Engineer: The target is a HicA family addiction module toxin: MPKPIKLQIVIRVLQEKGFFFVSQKGSHAKFKKDGKPTRVVIVKMSKKEIPFGTFRSILFLSGLKEGDFIGKK

The starting antibody Fv is: VH: QVQLQESGPGLVKPSETLSLTCTVSGGSMGNVYWSWVRQPPGKGLEWIGYIFFGGYTRYNPSLKSRLTISVDMSKSQFSLTLSSATAADTAVYYCARDSIISERPVIAYWGQGTLVTVSS VL: DIVMTQSPLSLPVTPGEPASISCRSSQSLQTSEGENYLAWYLQKPGQSPQLLIYLGSKRASGVPDRFSGSGSGTDFTLKISRVEAEDVGVYYCMQSKRFPFTFGQGTRLEIK

Co-folded model of the target and the binder:
Amino acid sequence: MPKPIKLQIVIRVLQEKGFFFVSQKGSHAKFKKDGKPTRVVIVKMSKKEIPFGTFRSILFLSGLKEGDFIGKK
Amino acid sequence: QVQLQESGPGLVKPSETLSLTCTVSGGSMGNVYWSWVRQPPGKGLEWIGYIFFGGYTRYNPSLKSRLTISVDMSKSQFSLTLSSATAADTAVYYCARDSIISERPVIAYWGQGTLVTVSS
Amino acid sequence: DIVMTQSPLSLPVTPGEPASISCRSSQSLQTSEGENYLAWYLQKPGQSPQLLIYLGSKRASGVPDRFSGSGSGTDFTLKISRVEAEDVGVYYCMQSKRFPFTFGQGTRLEIK
């Protein structure tokens, strides 16, 4: 079973990879990275961990790979 | 009407650590970027770095090896330390808050600035 | 680092006349969506900087409409249609495309 990933790791890696926080509606934060294509990722900020299913959506929308998050703290 | 106020020693000896605190009032510290910028006397502005929610920091590479920016949400404060100070670090230091109007850190709210002199 | 070069460095102006300040960047500040990560600030004498323009052309809240920003890519201009005495100070452009964020060296606007 894939493990949940810490919210802090997701936010850190997104920002390391060039995403910027742009807005928050309720518990949902929007991160954006300019590029070809421009990428937009929505992250729920209310829990310490992100379920694997939600994390897969983050990978898809961000264009990042699971390896970009592995071993991060 | 968020307000920012820098505080800390105005005089720092060479080789010692420059330490400043920014106190935020008139609102809470939200999910925004909190920045430091400096201006040597009679010179232009230099971006130092910022801190974001959860402690994520980004530093000017020219200062990174000596620089720490941290936040204390319970005190509504964020801080700057710059180790091994030299005369080149003499400047007015501004703390600032990003406005989220441009999808990038746009430094919209500035403190009054505080002069730090590095001298024997 | 992206180098930001302003001209002129000193700009004496008669009140009521227009003023124009140029900012050039060593790399394009343009996004894939056509926006530009360029801001303009005014530092009035004895004061902290204040934001005038963001995204190359958008006025910050409370900034008079006599201020306008234009340009794209590497060449940007701040225009003041009618200079007033309160506009005196040093104008800075800043890029936020790449780390570290960098400022131009400043343009001092003075009344003749």
């Amino acid at each position: 079973m894939p493990k949940p990933i810490k919210l802090q790791i997701v936010i850190r890696v997104l920002q390391e990879k060039g995403f910027f926080f742009v807005s928050q509606k309720g518990s949902h934060a929007k991160f954006k990275k300019d590029g070809k294509p421009t990428r937009v990722v929505i992250v729920k900020m209310s829990k310490k961990e992100i379920p694997f299913g939600t994390f897969r959506s983050i990978l898809f929308l961000s264009g990042l790979k699971e390896g970009d998050f592995i071993g991060k703290k | 009407q968020v307000q920012l106020q820098e505080s800390g020693p105005g005089l720092v000896k060479p080789s010692e650590t420059l330490s400043l605190t920014c106190t935020v009032s008139g609102g809470s510290m939200g999910n925004v970027y909190w920045s430091w910028v400096r201006q040597p006397p009679g010179k232009g502005l230099e971006w130092i770095g910022y801190i974001f929610f959860g402690g994520y920091t980004r530093y000017n590479p020219s200062l990174k090896s000596r620089l720490t920016i941290s936040v204390d949400m319970s005190k509504s404060q964020f801080s700057l330390t710059l180790s091994s100070a030299t005369a080149a670090d003499t400047a007015v230091y501004y703390c600032a808050r990003d406005s989220i109007i441009s999808e990038r850190p746009v430094i919209a709210y500035w403190g009054q600035g505080t002069l730090v002199t590095v001298s024997s | 680092d992206i180098v930001m070069t302003q001209s002129p460095l000193s700009l004496p102006v008669t009140p009521g006349e227009p003023a124009s300040i140029s900012c050039r960047s060593s790399q394009s500040l343009q996004t894939s969506e056509g926006e530009n990560y360029l801001a303009w600030y005014l530092q009035k004498p004895g004061q902290s900087p204040q934001l005038l323009i963001y995204l190359g052309s958008k006025r910050a809240s409370g900034v008079p409409d006599r201020f306008s920003g234009s340009g794209s890519g590497t060449d940007f201009t701040l225009k003041i249609s009618r200079v007033e005495a309160e506009d005196v100070g040093v104008y800075y452009c800043m890029q936020s495309k790449r780390f570290p964020f960098t400022f131009g060296q400043g343009t001092r606007l003075e009344i003749k």

How does it sit?

Analyst: Every structure and effect here comes from a computed model of the interface, not from measurement. Numbering is sequential along each chain, with HC for heavy and LC for light. HC Y33, F52 and F53 cover a patch including target I11, Q15, F21 and M45. HC R104, HC P105 and LC F99 gather around target F20, while CDR-L1 meets target K32 and the following loop.

Engineer: What does HC Y50E+E103L do?

Analyst: It gives a large predicted loss. HC Y50 in CDR-H2 only grazes target F20, while HC E103 in CDR-H3 forms a salt bridge with target K32, which leucine cannot make. The mutant has no reliable placement, so neither swap can be singled out.

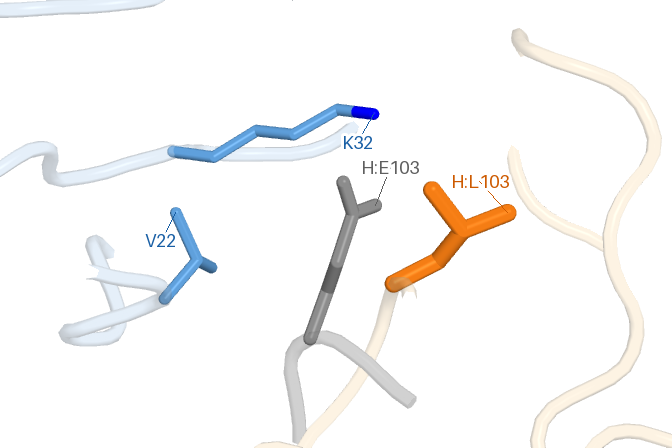
HC E103L is overlaid on the earlier pose near target V22 and K32, with the old side chain gray, the new orange and target residues blue. Dashes in these pictures mark polar contacts in a single prediction; a bond that most other predictions lack is treated as absent in the text.

Engineer: And HC N31L, in CDR-H1?

Analyst: That is a predicted gain, and it becomes the template. Asparagine touches target F21 and hydrogen-bonds to Q24; leucine rests against both and reaches target M45. A nonpolar side chain probably suits this partly greasy patch.

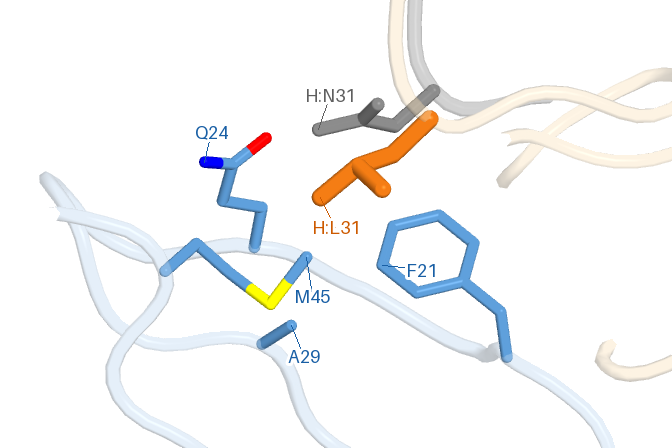
HC N31L is shown with target F21, Q24, A29 and M45.

Engineer: What about LC F101W, in CDR-L3?

Analyst: A predicted loss, so the template stays. Phenylalanine lies against target F20, whereas tryptophan only brushes it, perhaps fitting less easily here. Hydrogen bonds appear from HC Y33 to target Q15 and from the HC G54 backbone to target Q8, apparently without compensating.

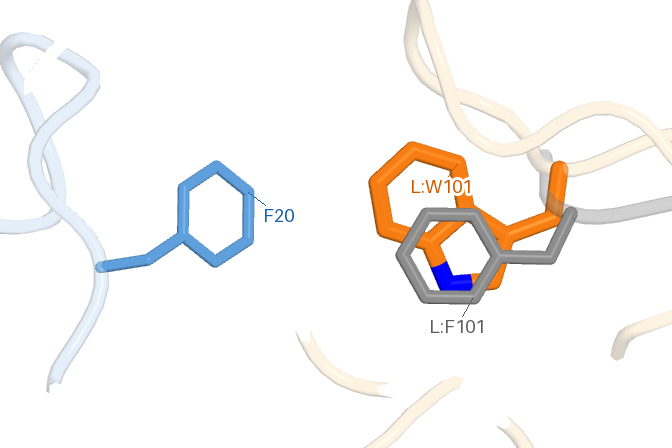
LC F101W is shown with target F20.

Engineer: How does HC G30R, in CDR-H1, fare?

Analyst: The predicted loss is large. Glycine has no lasting contact; arginine hydrogen-bonds to the target M45 backbone, while LC S32 loses its bond to target T38. That exchange hardly explains the drop.

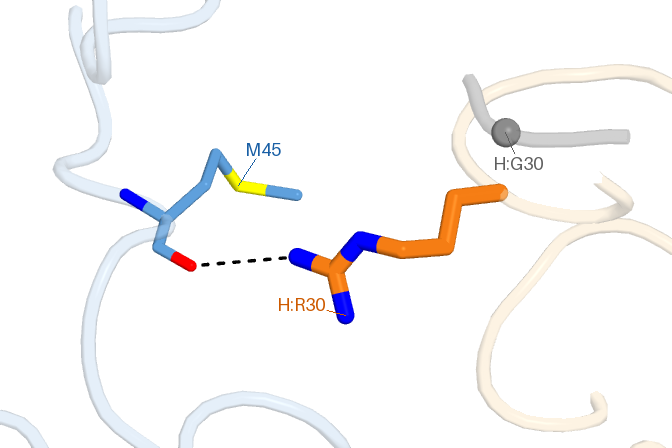
HC G30R appears with target M45.

Engineer: And HC G30R+G55V + LC E35K?

Analyst: Together they bring a predicted gain and form the new template. None of the old residues holds a steady contact. Now HC R30 bonds to the target M45 backbone, and HC V55 in CDR-H2 leans on target Q8. HC Y33 and F53 add packing against target Q15 and L7, respectively. A snugger fit along that helix may outweigh placing LC K35, in CDR-L1, near the similarly charged target K32, but no single swap earns the credit.

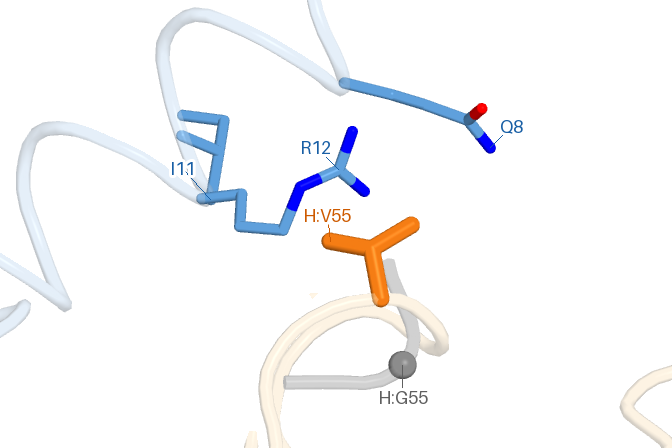
HC G55V is shown with target Q8, I11 and R12.

Engineer: What happens with HC R104F, in CDR-H3?

Analyst: A predicted loss follows. Arginine lies against target F20 and forms a salt bridge with D34; phenylalanine keeps neither contact, and LC F99 also leaves target F20. The site seems to suit a long, positively charged side chain.

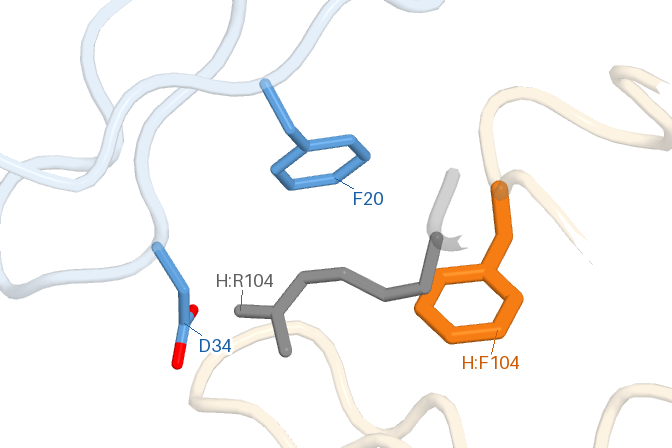
HC R104F appears with target F20 and D34.

Engineer: And HC R104W+P105V?

Analyst: This mutant shows a large predicted loss. Tryptophan also gives up both arginine contacts, and valine only skims target F20 and F21, where proline sits against F20. Removing proline may loosen the loop, though its share is unresolved.

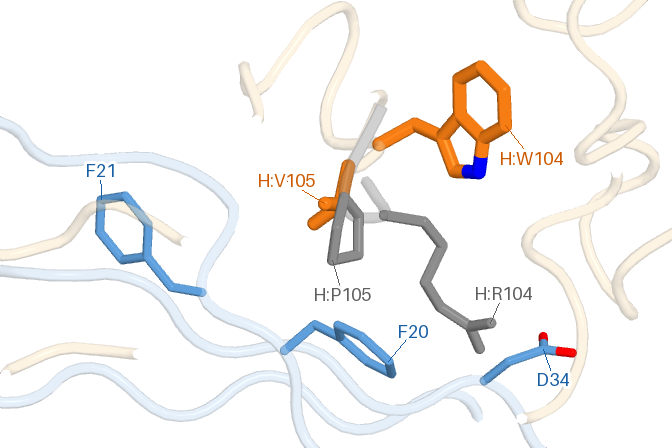
HC R104W+P105V is shown with target F20, F21 and D34.

Engineer: What about HC Y56W, in CDR-H2?

Analyst: It produces a large predicted loss. Tyrosine touches target Q15 and E16, and tryptophan adds R12, but HC Y33 stops packing against target Q15. Extra bulk beside the helix may disturb its neighbors.

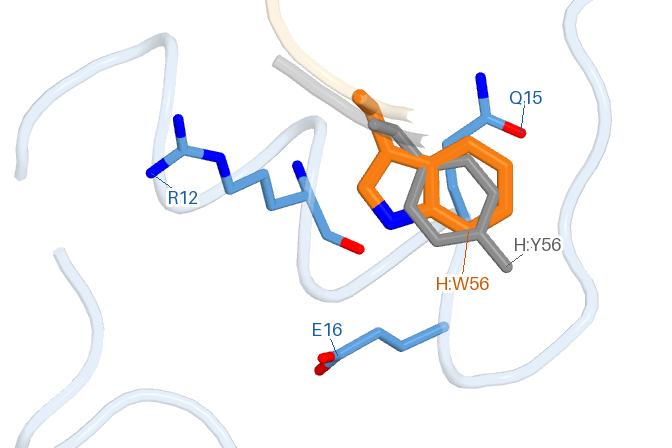
HC Y56W appears with target R12, Q15 and E16.

Engineer: How does HC R30G+L31F + LC K97R do?

Analyst: The result is a large predicted loss. Glycine drops the bond to the target M45 backbone, and HC F53 leaves target L7. Phenylalanine touches target F21, Q24 and M45 just as leucine does, and neither residue at LC 97 in CDR-L3 engages the target. The missing bond or the bulkier ring could be responsible.

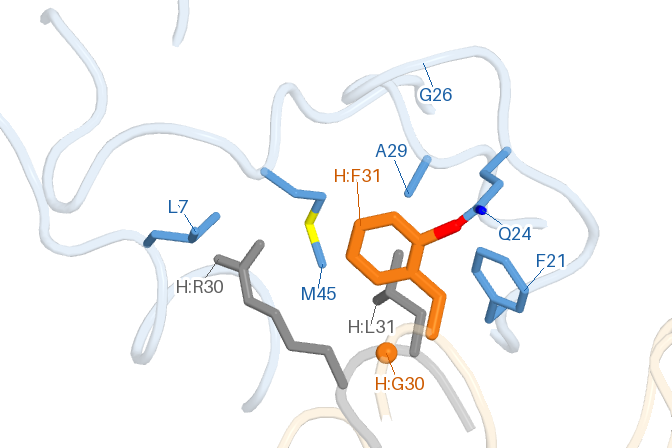
HC R30G+L31F is shown with target residues including L7, F21, Q24 and M45.

Engineer: And HC Y56S + LC F101W?

Analyst: This pair yields a predicted gain and is carried into the template. Serine keeps contact with target Q15 but releases E16, and HC R58 now hydrogen-bonds to the backbone of both. The smaller residue plausibly makes room for that arginine. LC W101 settles against target F20, which phenylalanine only grazes in the preceding template. That swap alone gives a predicted loss earlier, so its contribution is uncertain.

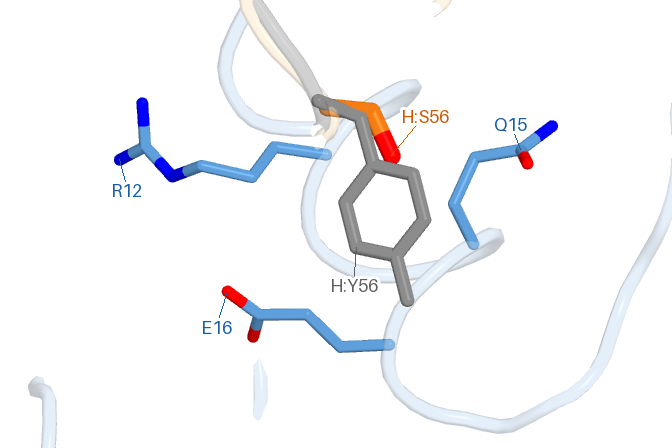
HC Y56S appears with target R12, Q15 and E16.

Engineer: What does HC S56Y do on its own?

Analyst: It causes a large predicted loss. Tyrosine extends contact from target Q15 to R12 and E16, yet HC R58 loses both backbone bonds and HC R30 loses its bond to target M45. This isolates the value of serine here, and suggests those bonds matter more than the ring's extra coverage.

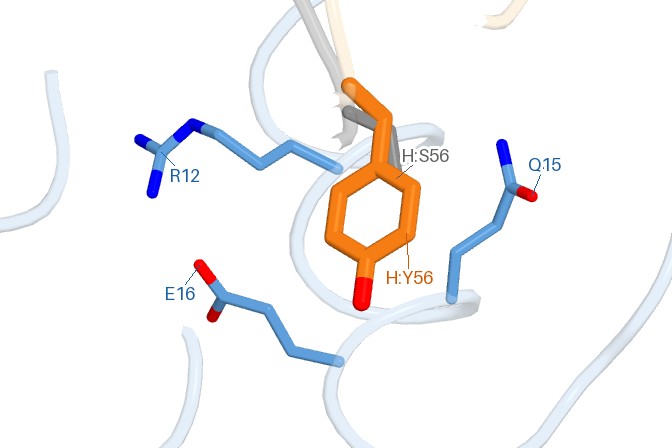
HC S56Y is shown with target R12, Q15 and E16.

Engineer: And HC R58N+D98I + LC G56A?

Analyst: That comes out as a predicted loss. Asparagine, probably too short, makes neither of the arginine's bonds to target Q15 and E16. HC 98 in CDR-H3 and LC 56 in CDR-L2 have no stable contact before or after, but HC R104 slips off target F20, so indirect effects may contribute.

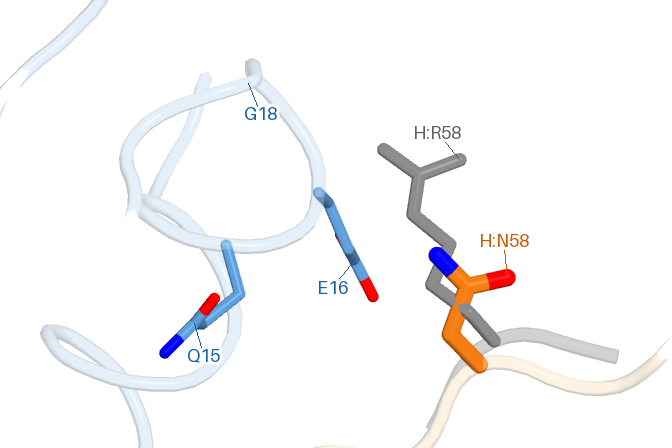
HC R58N appears with target Q15, E16 and G18.

Engineer: What about HC S56Y+D98I?

Analyst: A loss is predicted. Tyrosine adds target R12 and E16, while HC R58 loses its bond to target E16. HC I98 makes no lasting contact, but HC E103 and R104 lose packing against target K32 and F20, respectively. Both mutants carrying HC D98I show this, hinting that the aspartate helps shape CDR-H3.

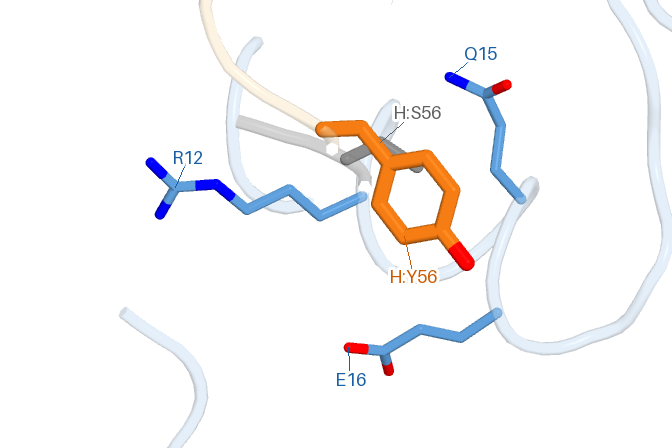
HC S56Y is drawn with target R12, Q15 and E16.

Engineer: How does HC Y33W, in CDR-H1, fare?

Analyst: It suffers a large predicted loss. Tyrosine nestles against target Q15, F20 and F21, hydrogen-bonding to Q15 and the F21 backbone. Tryptophan is bigger and lacks the hydroxyl, which may be why no dependable bound arrangement emerges.

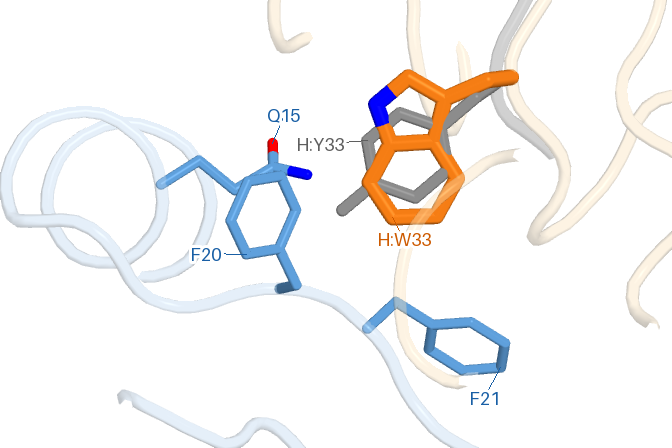
HC Y33W appears with target Q15, F20 and F21.

Engineer: And HC S56Y + LC K97R?

Analyst: The pair gives a predicted loss. Tyrosine touches target E16 as well as Q15, and both HC R58 backbone bonds disappear. LC 97 stays out of steady contact, making tyrosine the likelier cause.

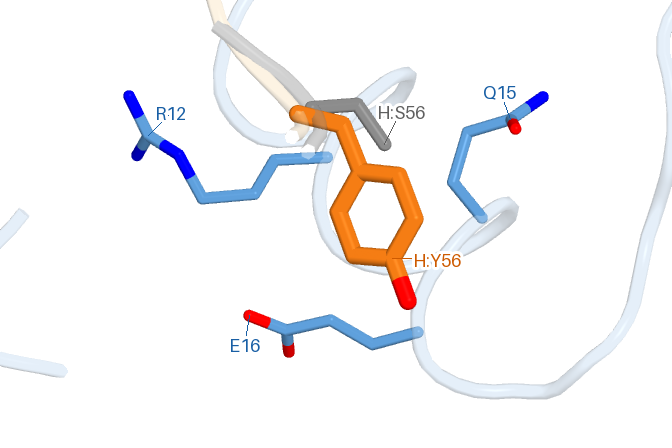
HC S56Y is shown beside target R12, Q15 and E16.

Engineer: What happens with HC S56Y+R104H?

Analyst: There is a large predicted loss. Tyrosine spreads over target R12, Q15 and E16 as HC R58 loses its bond to target E16. Histidine, shorter and mostly neutral, gives up target F20 and the D34 salt bridge. New bonds from LC S32 to target D34 apparently cannot make up for this.

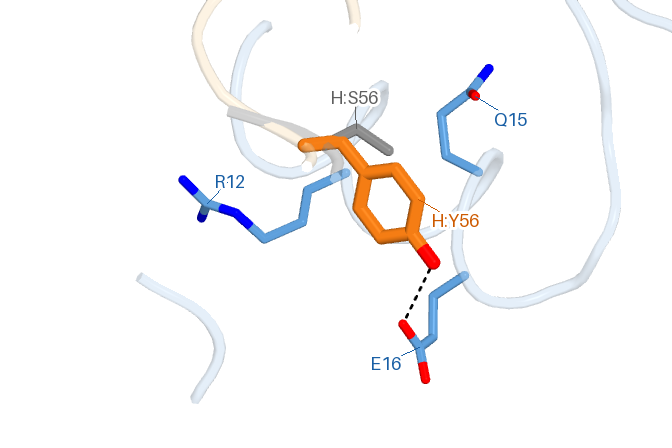
HC S56Y appears near target R12, Q15 and E16.

Engineer: And HC S56Y + LC S96T+F99T?

Analyst: Here the predicted loss is large. Tyrosine adds target E16, both HC R58 bonds go, and HC Y33 loses packing against target F21. In CDR-L3, threonine at LC 99 lacks the ring's contact with target F20, while LC 96 remains unengaged. Disruption at both helix and strand may add up.

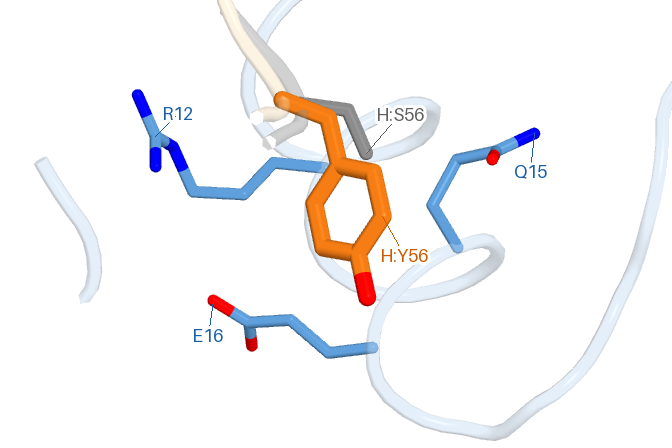
HC S56Y is drawn beside target R12, Q15 and E16.

Engineer: Which design comes out best overall?

Analyst: The template carrying HC G30R+N31L+G55V+Y56S + LC E35K+F101W. It shows a large predicted gain over the start, with moderate confidence in the modelled interface.

Its sequence is: VH: QVQLQESGPGLVKPSETLSLTCTVSGGSMRLVYWSWVRQPPGKGLEWIGYIFFGVSTRYNPSLKSRLTISVDMSKSQFSLTLSSATAADTAVYYCARDSIISERPVIAYWGQGTLVTVSS VL: DIVMTQSPLSLPVTPGEPASISCRSSQSLQTSEGKNYLAWYLQKPGQSPQLLIYLGSKRASGVPDRFSGSGSGTDFTLKISRVEAEDVGVYYCMQSKRFPWTFGQGTRLEIK

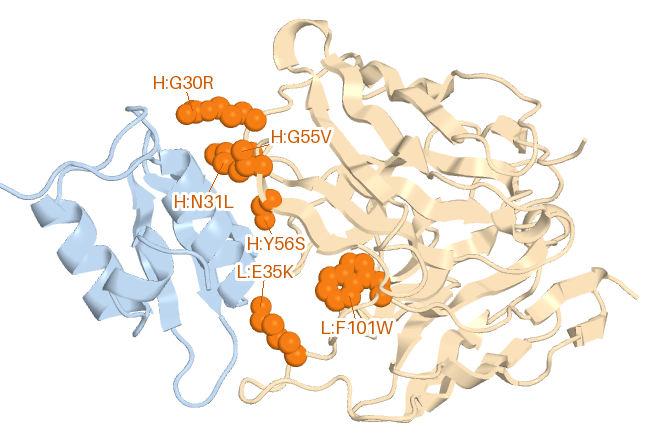
The whole final complex has the target pale blue, the binder pale orange and side chains that differ from the start as orange spheres.

Engineer: So what does this target want from a binder?

Analyst: The predictions favor nonpolar cover over target F20 and F21, bordered by polar anchors. Around target F21, that means tyrosine at HC 33 and leucine at HC 31. Around target F20, the favored design keeps proline at HC 105, aromatics at LC 99 and 101, and arginine at HC 104, which also pairs with target D34. Glutamates at HC 103 and LC 33 meet target K32.

Along the helix, it keeps phenylalanines at HC 52 and 53, with a small serine at HC 56 beside an arginine at HC 58 that reaches the target backbone. HC R30 is favored only in company with HC V55 and LC K35.

The predictions argue against bulky rings at HC 56, tryptophan at HC 33 and aromatic replacements for HC R104. Touching more of the target seems a poor trade when it displaces a neighbor's contacts.